Researcher: The target is nuclear transport factor 2 from Rhizoctonia solani, and the design is an 87-residue minibinder.

Target sequence: MASPTPAQITDQLATFYYASLSGDRSQLANIYKDGSTLSWEGAQFQGPPAILEKIKAFPEGVQFKVTTKDFQICGDKMLVLVTGQLITDPNAQPLHFSQSFVLAGDGVGGFYVANDIFRLNYG

Starting design: SAKAKRQRIYFGFLKMEVDQVDILLRRGEDPLDALRKVVHFAKLAGTPEAFRFAKRGLRRLIRVARRYQPQYVAELRAALREVRRAS

Co-folded model of the target and the binder:
């Protein structure tokens, strides 16, 4: 069985993450570890409970549409950049977001999110 | 309606950004991007309830800034003036 490529890992992460935001956000706790950090609009949060609390505070009813996914191998970690839109309704101008992830190996052939930066783009 | 729904979503972002300014002020971090978004989302929500929430929130945040980061009081007052003009 072949290991997933960086491009496949990037696609799998983005699909899981934004589906979870639109559905059961509690599933996102599974991609973080105790040392994981989230920078949310400039404030830092550490560990799955604090990270999840912030994610759950995000307004409901917003549709996430991924525009781009990029990756770069950085030593033994992988940087992922996602850009996209937040859609409130079809007749409104969308809001924009950027989100970066640093993926680290979990020691058993999988990955977890070590670092996460979310920024709602304005202007 | 679609308009009412998006106004509620923008009000949700307004609430989130008011909370964010509070967190950043108390932690000694730079609140200015979140503060711009308070004003931005108050205008996008555009309801009397959203404007009242933003004005009350900004008055409270001025008190927080006086205690934790007084250098930002002027910017918070300017944001409050802008919300008053828009409401």
């Amino acid at each position: 069985m072949a290991s997933p490529t960086p491009a496949q890992i990037t696609d799998q992460l983005a699909t899981f993450y934004y589906a979870s935001l639109s559905g059961d956000r509690s599933q996102l706790a599974n991609i973080y570890k105790d040392g994981s950090t989230l920078s949310w609009e400039g404030a830092q949060f550490q560990g799955p409970p604090a990270i999840l609390e912030k994610i759950k505070a995000f307004p409901e009813g917003v549709q996430f549409k991924v525009t781009t996914k990029d990756f770069q191998i950085c030593g033994d970690k992988m940087l992922v950049l996602v850009t996209g839109q937040l859609i409130t309704d079809p007749n409104a101008q969308p809001l924009h977001f950027s989100q970066s992830f640093v993926l680290a190996g979990d020691g058993v052939g999988g990955f977890y999110v070590a670092n996460d930066i979310f920024r709602l783009n304005y202007g | 309606s679609a308009k009412a729904k998006r106004q509620r979503i923008y009000f949700g972002f307004l609430k989130m950004e008011v909370d964010q300014v509070d967190i950043l002020l108390r932690r000694g971090e730079d609140p200015l991007d979140a503060l711009r978004k308070v004003v931005h989302f108050a205008k996008l929500a555009g309801t009397p309830e959203a404007f009242r929430f933003a004005k009350r929130g900004l008055r409270r945040l001025i008190r927080v800034a006086r205690r934790y980061q007084p250098q930002y009081v002027a910017e918070l007052r300017a944001a409050l003036r802008e919300v008053r003009r828009a409401s």

Where do they meet?

Modeller: The binder's first two helices lie across target strands and loops, around the target's Trp40, Phe58, Leu95 and Leu120. All structures and outcomes here are computed predictions, with no measured affinities behind them.

Researcher: What does the binder mutation Arg36Val do?

Modeller: The candidate ranks about level with the start, which stays. Arg36, in helix 2, rests against the target's Tyr122, while valine makes no steady contact, so that interaction seems dispensable.

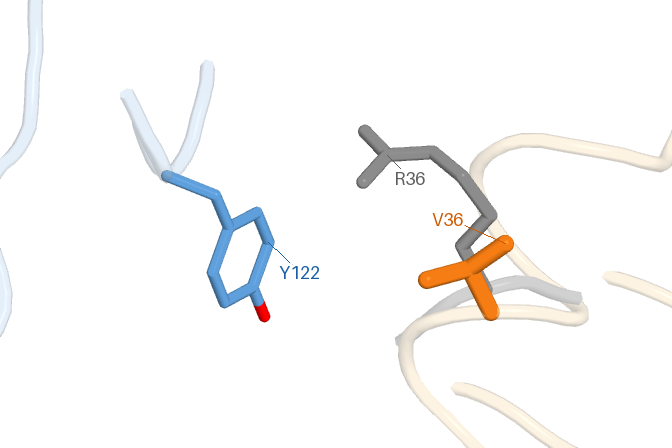
Arg36Val near target Tyr122, with the old side chain gray, the new one orange and target residues blue. Here and below, any dashes link polar atoms that lie close in one sampled model; a bond that most other predictions lack is treated as absent in the text.

Researcher: And Gln20Ser?

Modeller: It ranks better and becomes the best design so far. In helix 1, Gln20 hydrogen-bonds to the target's Lys54 and Trp40 backbone; serine only grazes them. However, binder Lys5 gains a hydrogen bond to the target's Gly61 backbone, and binder Ile9 and Met16 add contacts. The smaller residue may let the helix settle more snugly.

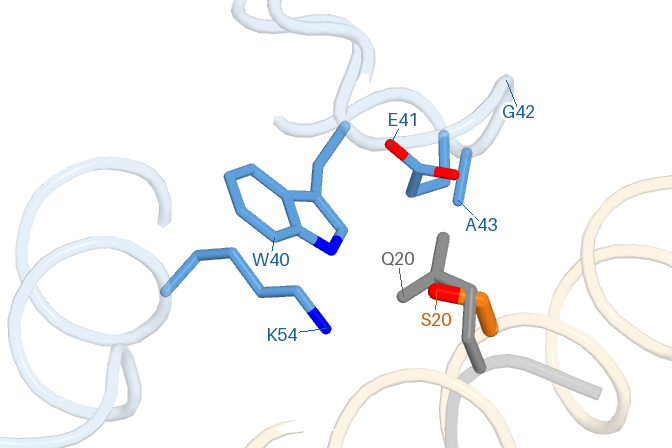
Gln20Ser with target Trp40, Glu41 and Lys54.

Researcher: What about Met16Leu with Asp19Leu?

Modeller: That pair ranks far worse. In helix 1, Leu16 keeps methionine's contacts with target Trp40, Lys54, Ala57 and Phe58, but Leu19 gives up aspartate's salt bridge to Lys54. Either the lost charge or leucine's branched shape could be responsible.

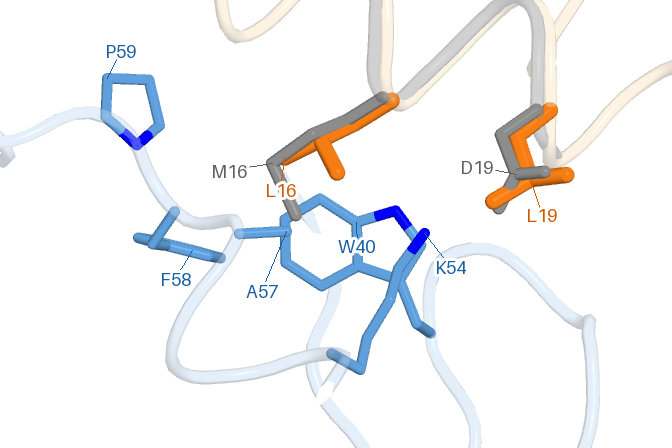
Met16Leu and Asp19Leu with target Trp40, Lys54, Ala57 and Phe58.

Researcher: How does Phe41Tyr fare?

Modeller: Far worse than the best design so far. Phe41, in helix 2, lies against the target's Leu95 and Leu120, and tyrosine keeps only Leu120. A hydroxyl probably suits this greasy patch poorly.

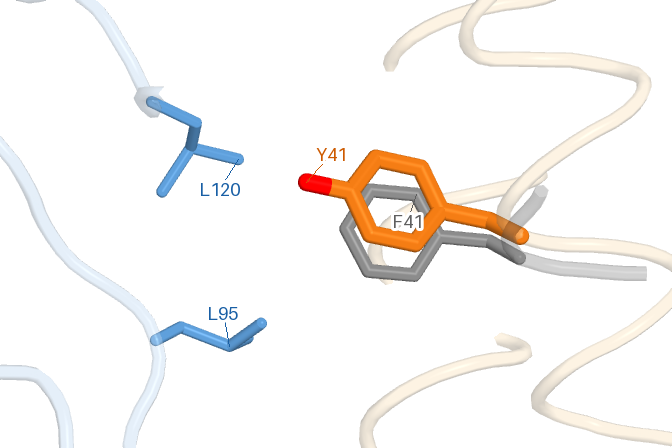
Phe41Tyr with target Leu95 and Leu120.

Researcher: And Lys37Arg?

Modeller: The ranking drops sharply. Both helix 2 side chains form a salt bridge with target Glu41 and a hydrogen bond to the Leu120 backbone, but arginine loses the packing against Leu120. Its broader tip may fit badly beside the target's likewise positive Arg119.

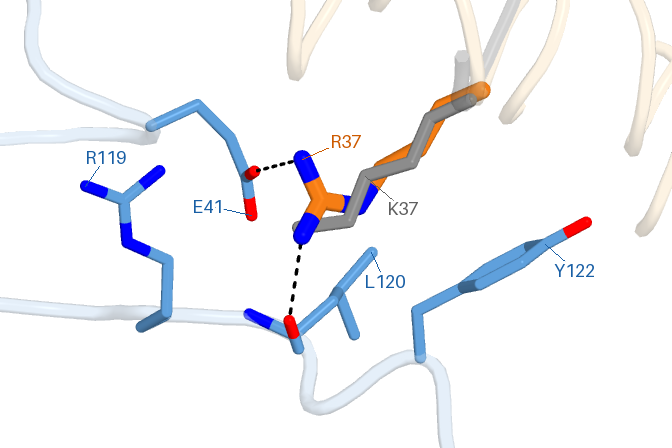
Lys37Arg with target Glu41, Arg119, Leu120 and Tyr122.

Researcher: What happens with Asp33Gln?

Modeller: The ranking hardly moves, so it is not kept. Asp33, in helix 2, pairs with target Arg119 but sits near the negative Glu41. Neutral glutamine removes both attraction and repulsion, which may cancel out.

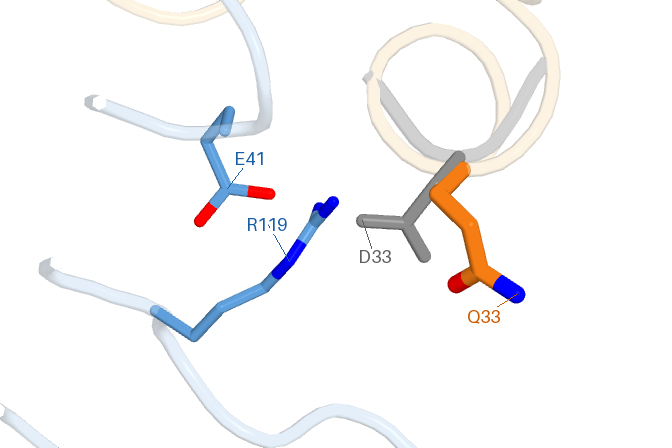
Asp33Gln with target Glu41 and Arg119.

Researcher: Lys3Arg together with Ser20Asp?

Modeller: This candidate ranks much worse. Neither residue at position 3, early in helix 1, holds a steady target contact. Asp20 gains a hydrogen bond to target Trp40 and a salt bridge to Lys54, but binder Asp19 loses its own bridge to that lysine. The aspartates may compete, though neither mutation is tested alone.

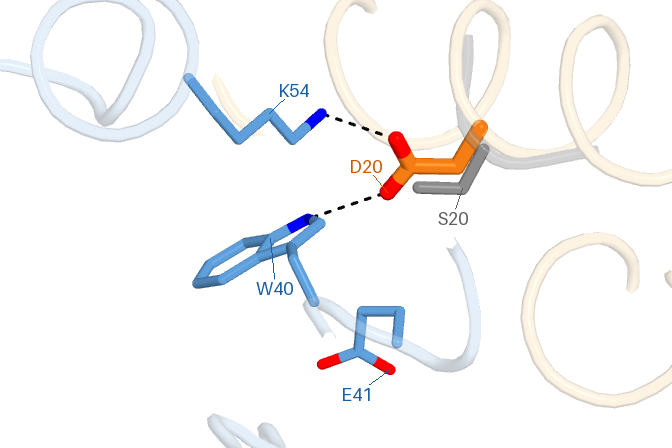
Ser20Asp with target Trp40, Glu41 and Lys54.

Researcher: And Met16Phe with Leu24Glu?

Modeller: Together they rank far worse. Along helix 1, Phe16 adds target Pro59 to methionine's contacts, and Glu24 adds a hydrogen bond to the target's Ala43 backbone. Yet binder Ala2 and Lys5 lose their hold on target Asp89 and Gly61, suggesting that the helix shifts.

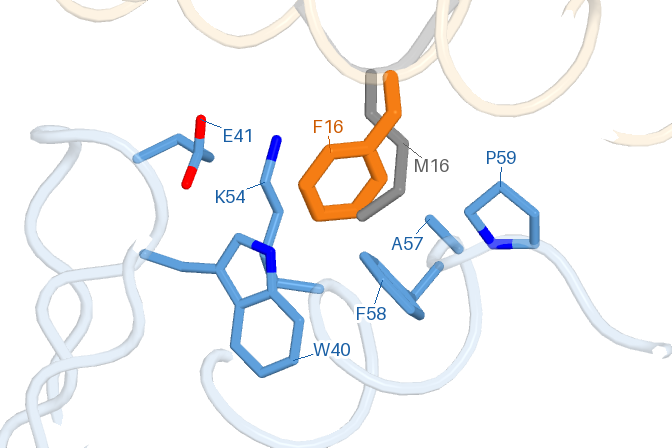
Met16Phe with target Trp40, Lys54, Phe58 and Pro59.

Researcher: What of Arg6Gly with Leu24Ala?

Modeller: They rank well below the best design so far. Gly6 loses arginine's salt bridge to target Asp89, and Ala24 loses leucine's contacts with target Gly42 and Ala43. This plausibly loosens both ends of helix 1, and glycine also tends to destabilize helices.

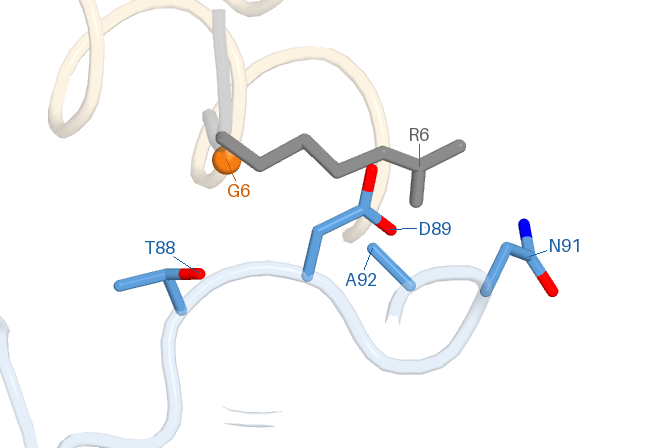
Arg6Gly with target Thr88 and Asp89.

Researcher: How about Ile9Asp with Arg27Lys?

Modeller: The result is far worse. Lys27, ending helix 1, keeps arginine's hydrogen bond to the target's Gln44 backbone. Asp9 touches target Pro59, Val62 and Thr88 as isoleucine does, but puts a charge on a largely nonpolar surface. That is the likelier cost, though the pair cannot establish it.

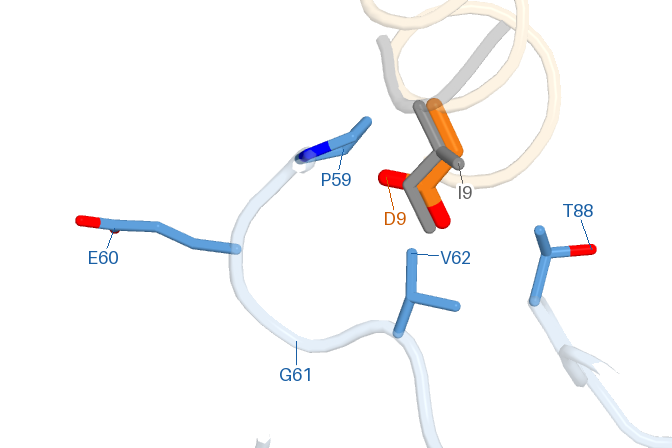
Ile9Asp with target Pro59, Val62 and Thr88.

Researcher: And Ile23Phe with His40Phe?

Modeller: This candidate ranks better, and both mutations are carried forward. In helix 1, Phe23 keeps target Ala43 and trades Phe45 for Gln44. In helix 2, Phe40 keeps histidine's contact with target Tyr122 and adds Leu95. Broader nonpolar packing may outweigh the lost polar contacts of binder Asp19 and Arg27, but neither ring can take sole credit.

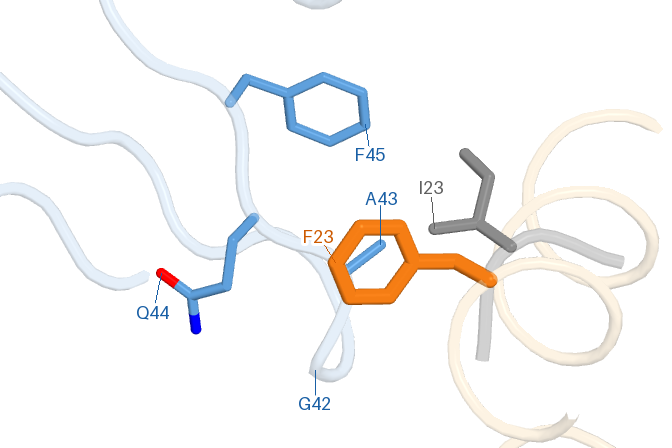
Ile23Phe with target Ala43, Gln44 and Phe45.

Researcher: What does Phe13Tyr do?

Modeller: It ranks much worse. Phe13, midway along helix 1, nestles among target Trp40, Pro59, Leu95 and Leu120. Tyrosine swaps Leu95 for Leu86, and binder Ser20 loses its hydrogen bond to the Trp40 backbone. Burying a hydroxyl here is probably costly.

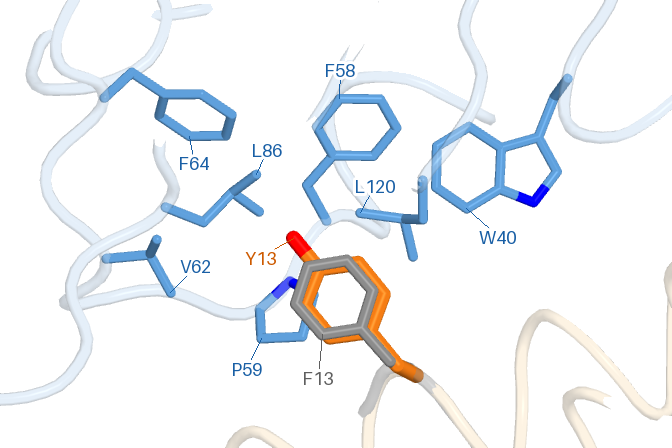
Phe13Tyr with target Trp40, Pro59, Leu86 and Leu120.

Researcher: And Ile9Arg?

Modeller: The ranking falls a long way. Arginine keeps isoleucine's contacts and adds hydrogen bonds to the target backbone at Glu60, Gly61 and Thr88, while binder Lys5 loses Gly61. As with aspartate, a charge seems to suit this spot less than a compact hydrophobic group.

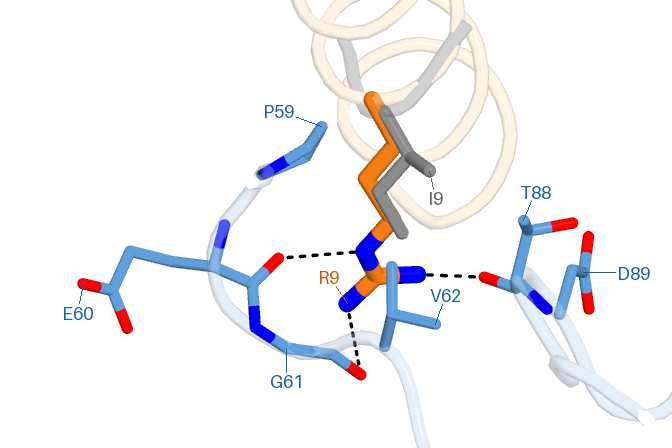
Ile9Arg with target Pro59, Glu60, Gly61, Val62 and Thr88.

Researcher: What about Ala34Lys?

Modeller: It ranks far worse. Ala34, in helix 2, just brushes target Glu41. With lysine, the predictions cannot place the binder reliably, so contacts offer no explanation. There may be too little room for a long side chain.

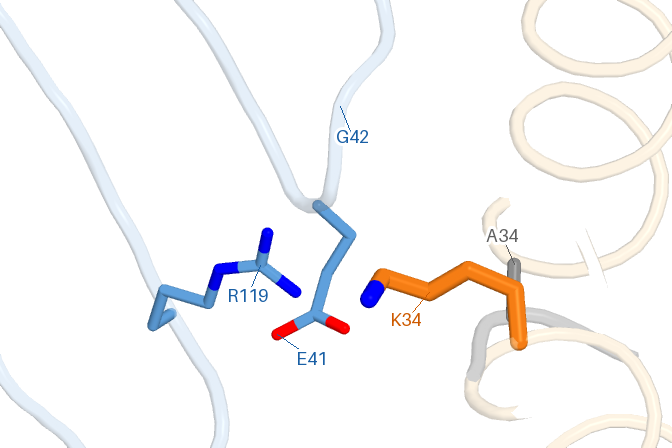
Ala34Lys with target Glu41, Gly42 and Arg119.

Researcher: And Glu17Leu?

Modeller: It ranks better and becomes the best design so far. Glu17, in helix 1, touches target Trp40 and Glu41, bringing like charges together. Leucine keeps both contacts and also reaches target Leu120, so it probably relieves repulsion while extending the hydrophobic patch.

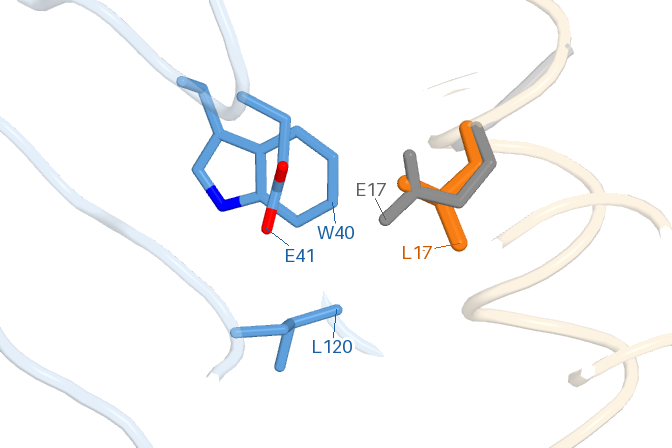
Glu17Leu with target Trp40, Glu41 and Leu120.

Researcher: How do Tyr10Asn and Phe13Val fare together?

Modeller: They rank far worse. Asn10 loses tyrosine's contacts with target Thr88 and Leu95, and Val13 retains only target Pro59. Removing both rings from helix 1 probably leaves the interface's center underfilled.

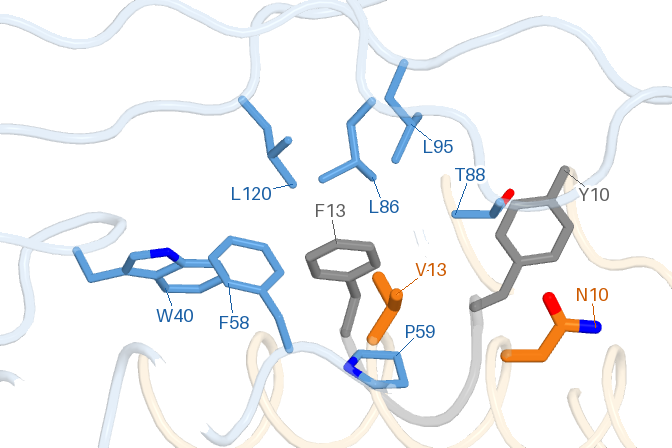
Tyr10Asn and Phe13Val with target Trp40, Pro59, Thr88, Leu95 and Leu120.

Researcher: Which design is best overall?

Modeller: The one carrying Glu17Leu, Gln20Ser, Ile23Phe and His40Phe. It ranks far better than the start, with a confidently predicted interface.

Final design: SAKAKRQRIYFGFLKMLVDSVDFLLRRGEDPLDALRKVVFFAKLAGTPEAFRFAKRGLRRLIRVARRYQPQYVAELRAALREVRRAS

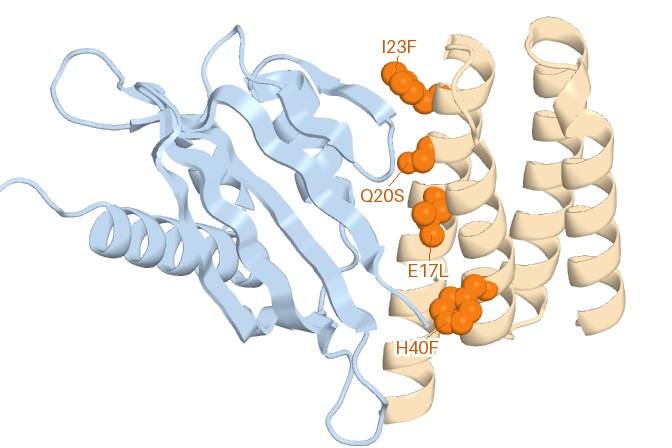
The final complex, with the target pale blue, the binder pale orange and side chains that differ from the start as orange spheres.

Researcher: So what does this target want from a binder?

Modeller: The predictions favor a hydrophobic center, with binder Ile9, Phe13, Leu17 and Phe41 covering the target's Trp40, Pro59, Val62, Leu95 and Leu120. They also favor a small serine at binder position 20, alanine at 34, and lysine at 37 facing target Glu41. Phe23 and Phe40 are supported as a pair. Binder Arg6, Tyr10, Met16 and Leu24 look worth keeping, though they change only in combinations, while positions 33 and 36 tolerate the replacements tried.

The predictions disfavor hydroxyls on the binder's rings at 13 and 41, a charge at 9, an acid at 17 and bulkier side chains at 34 and 37. Extra hydrogen bonds do not ensure a better ranking, especially when they displace existing contacts.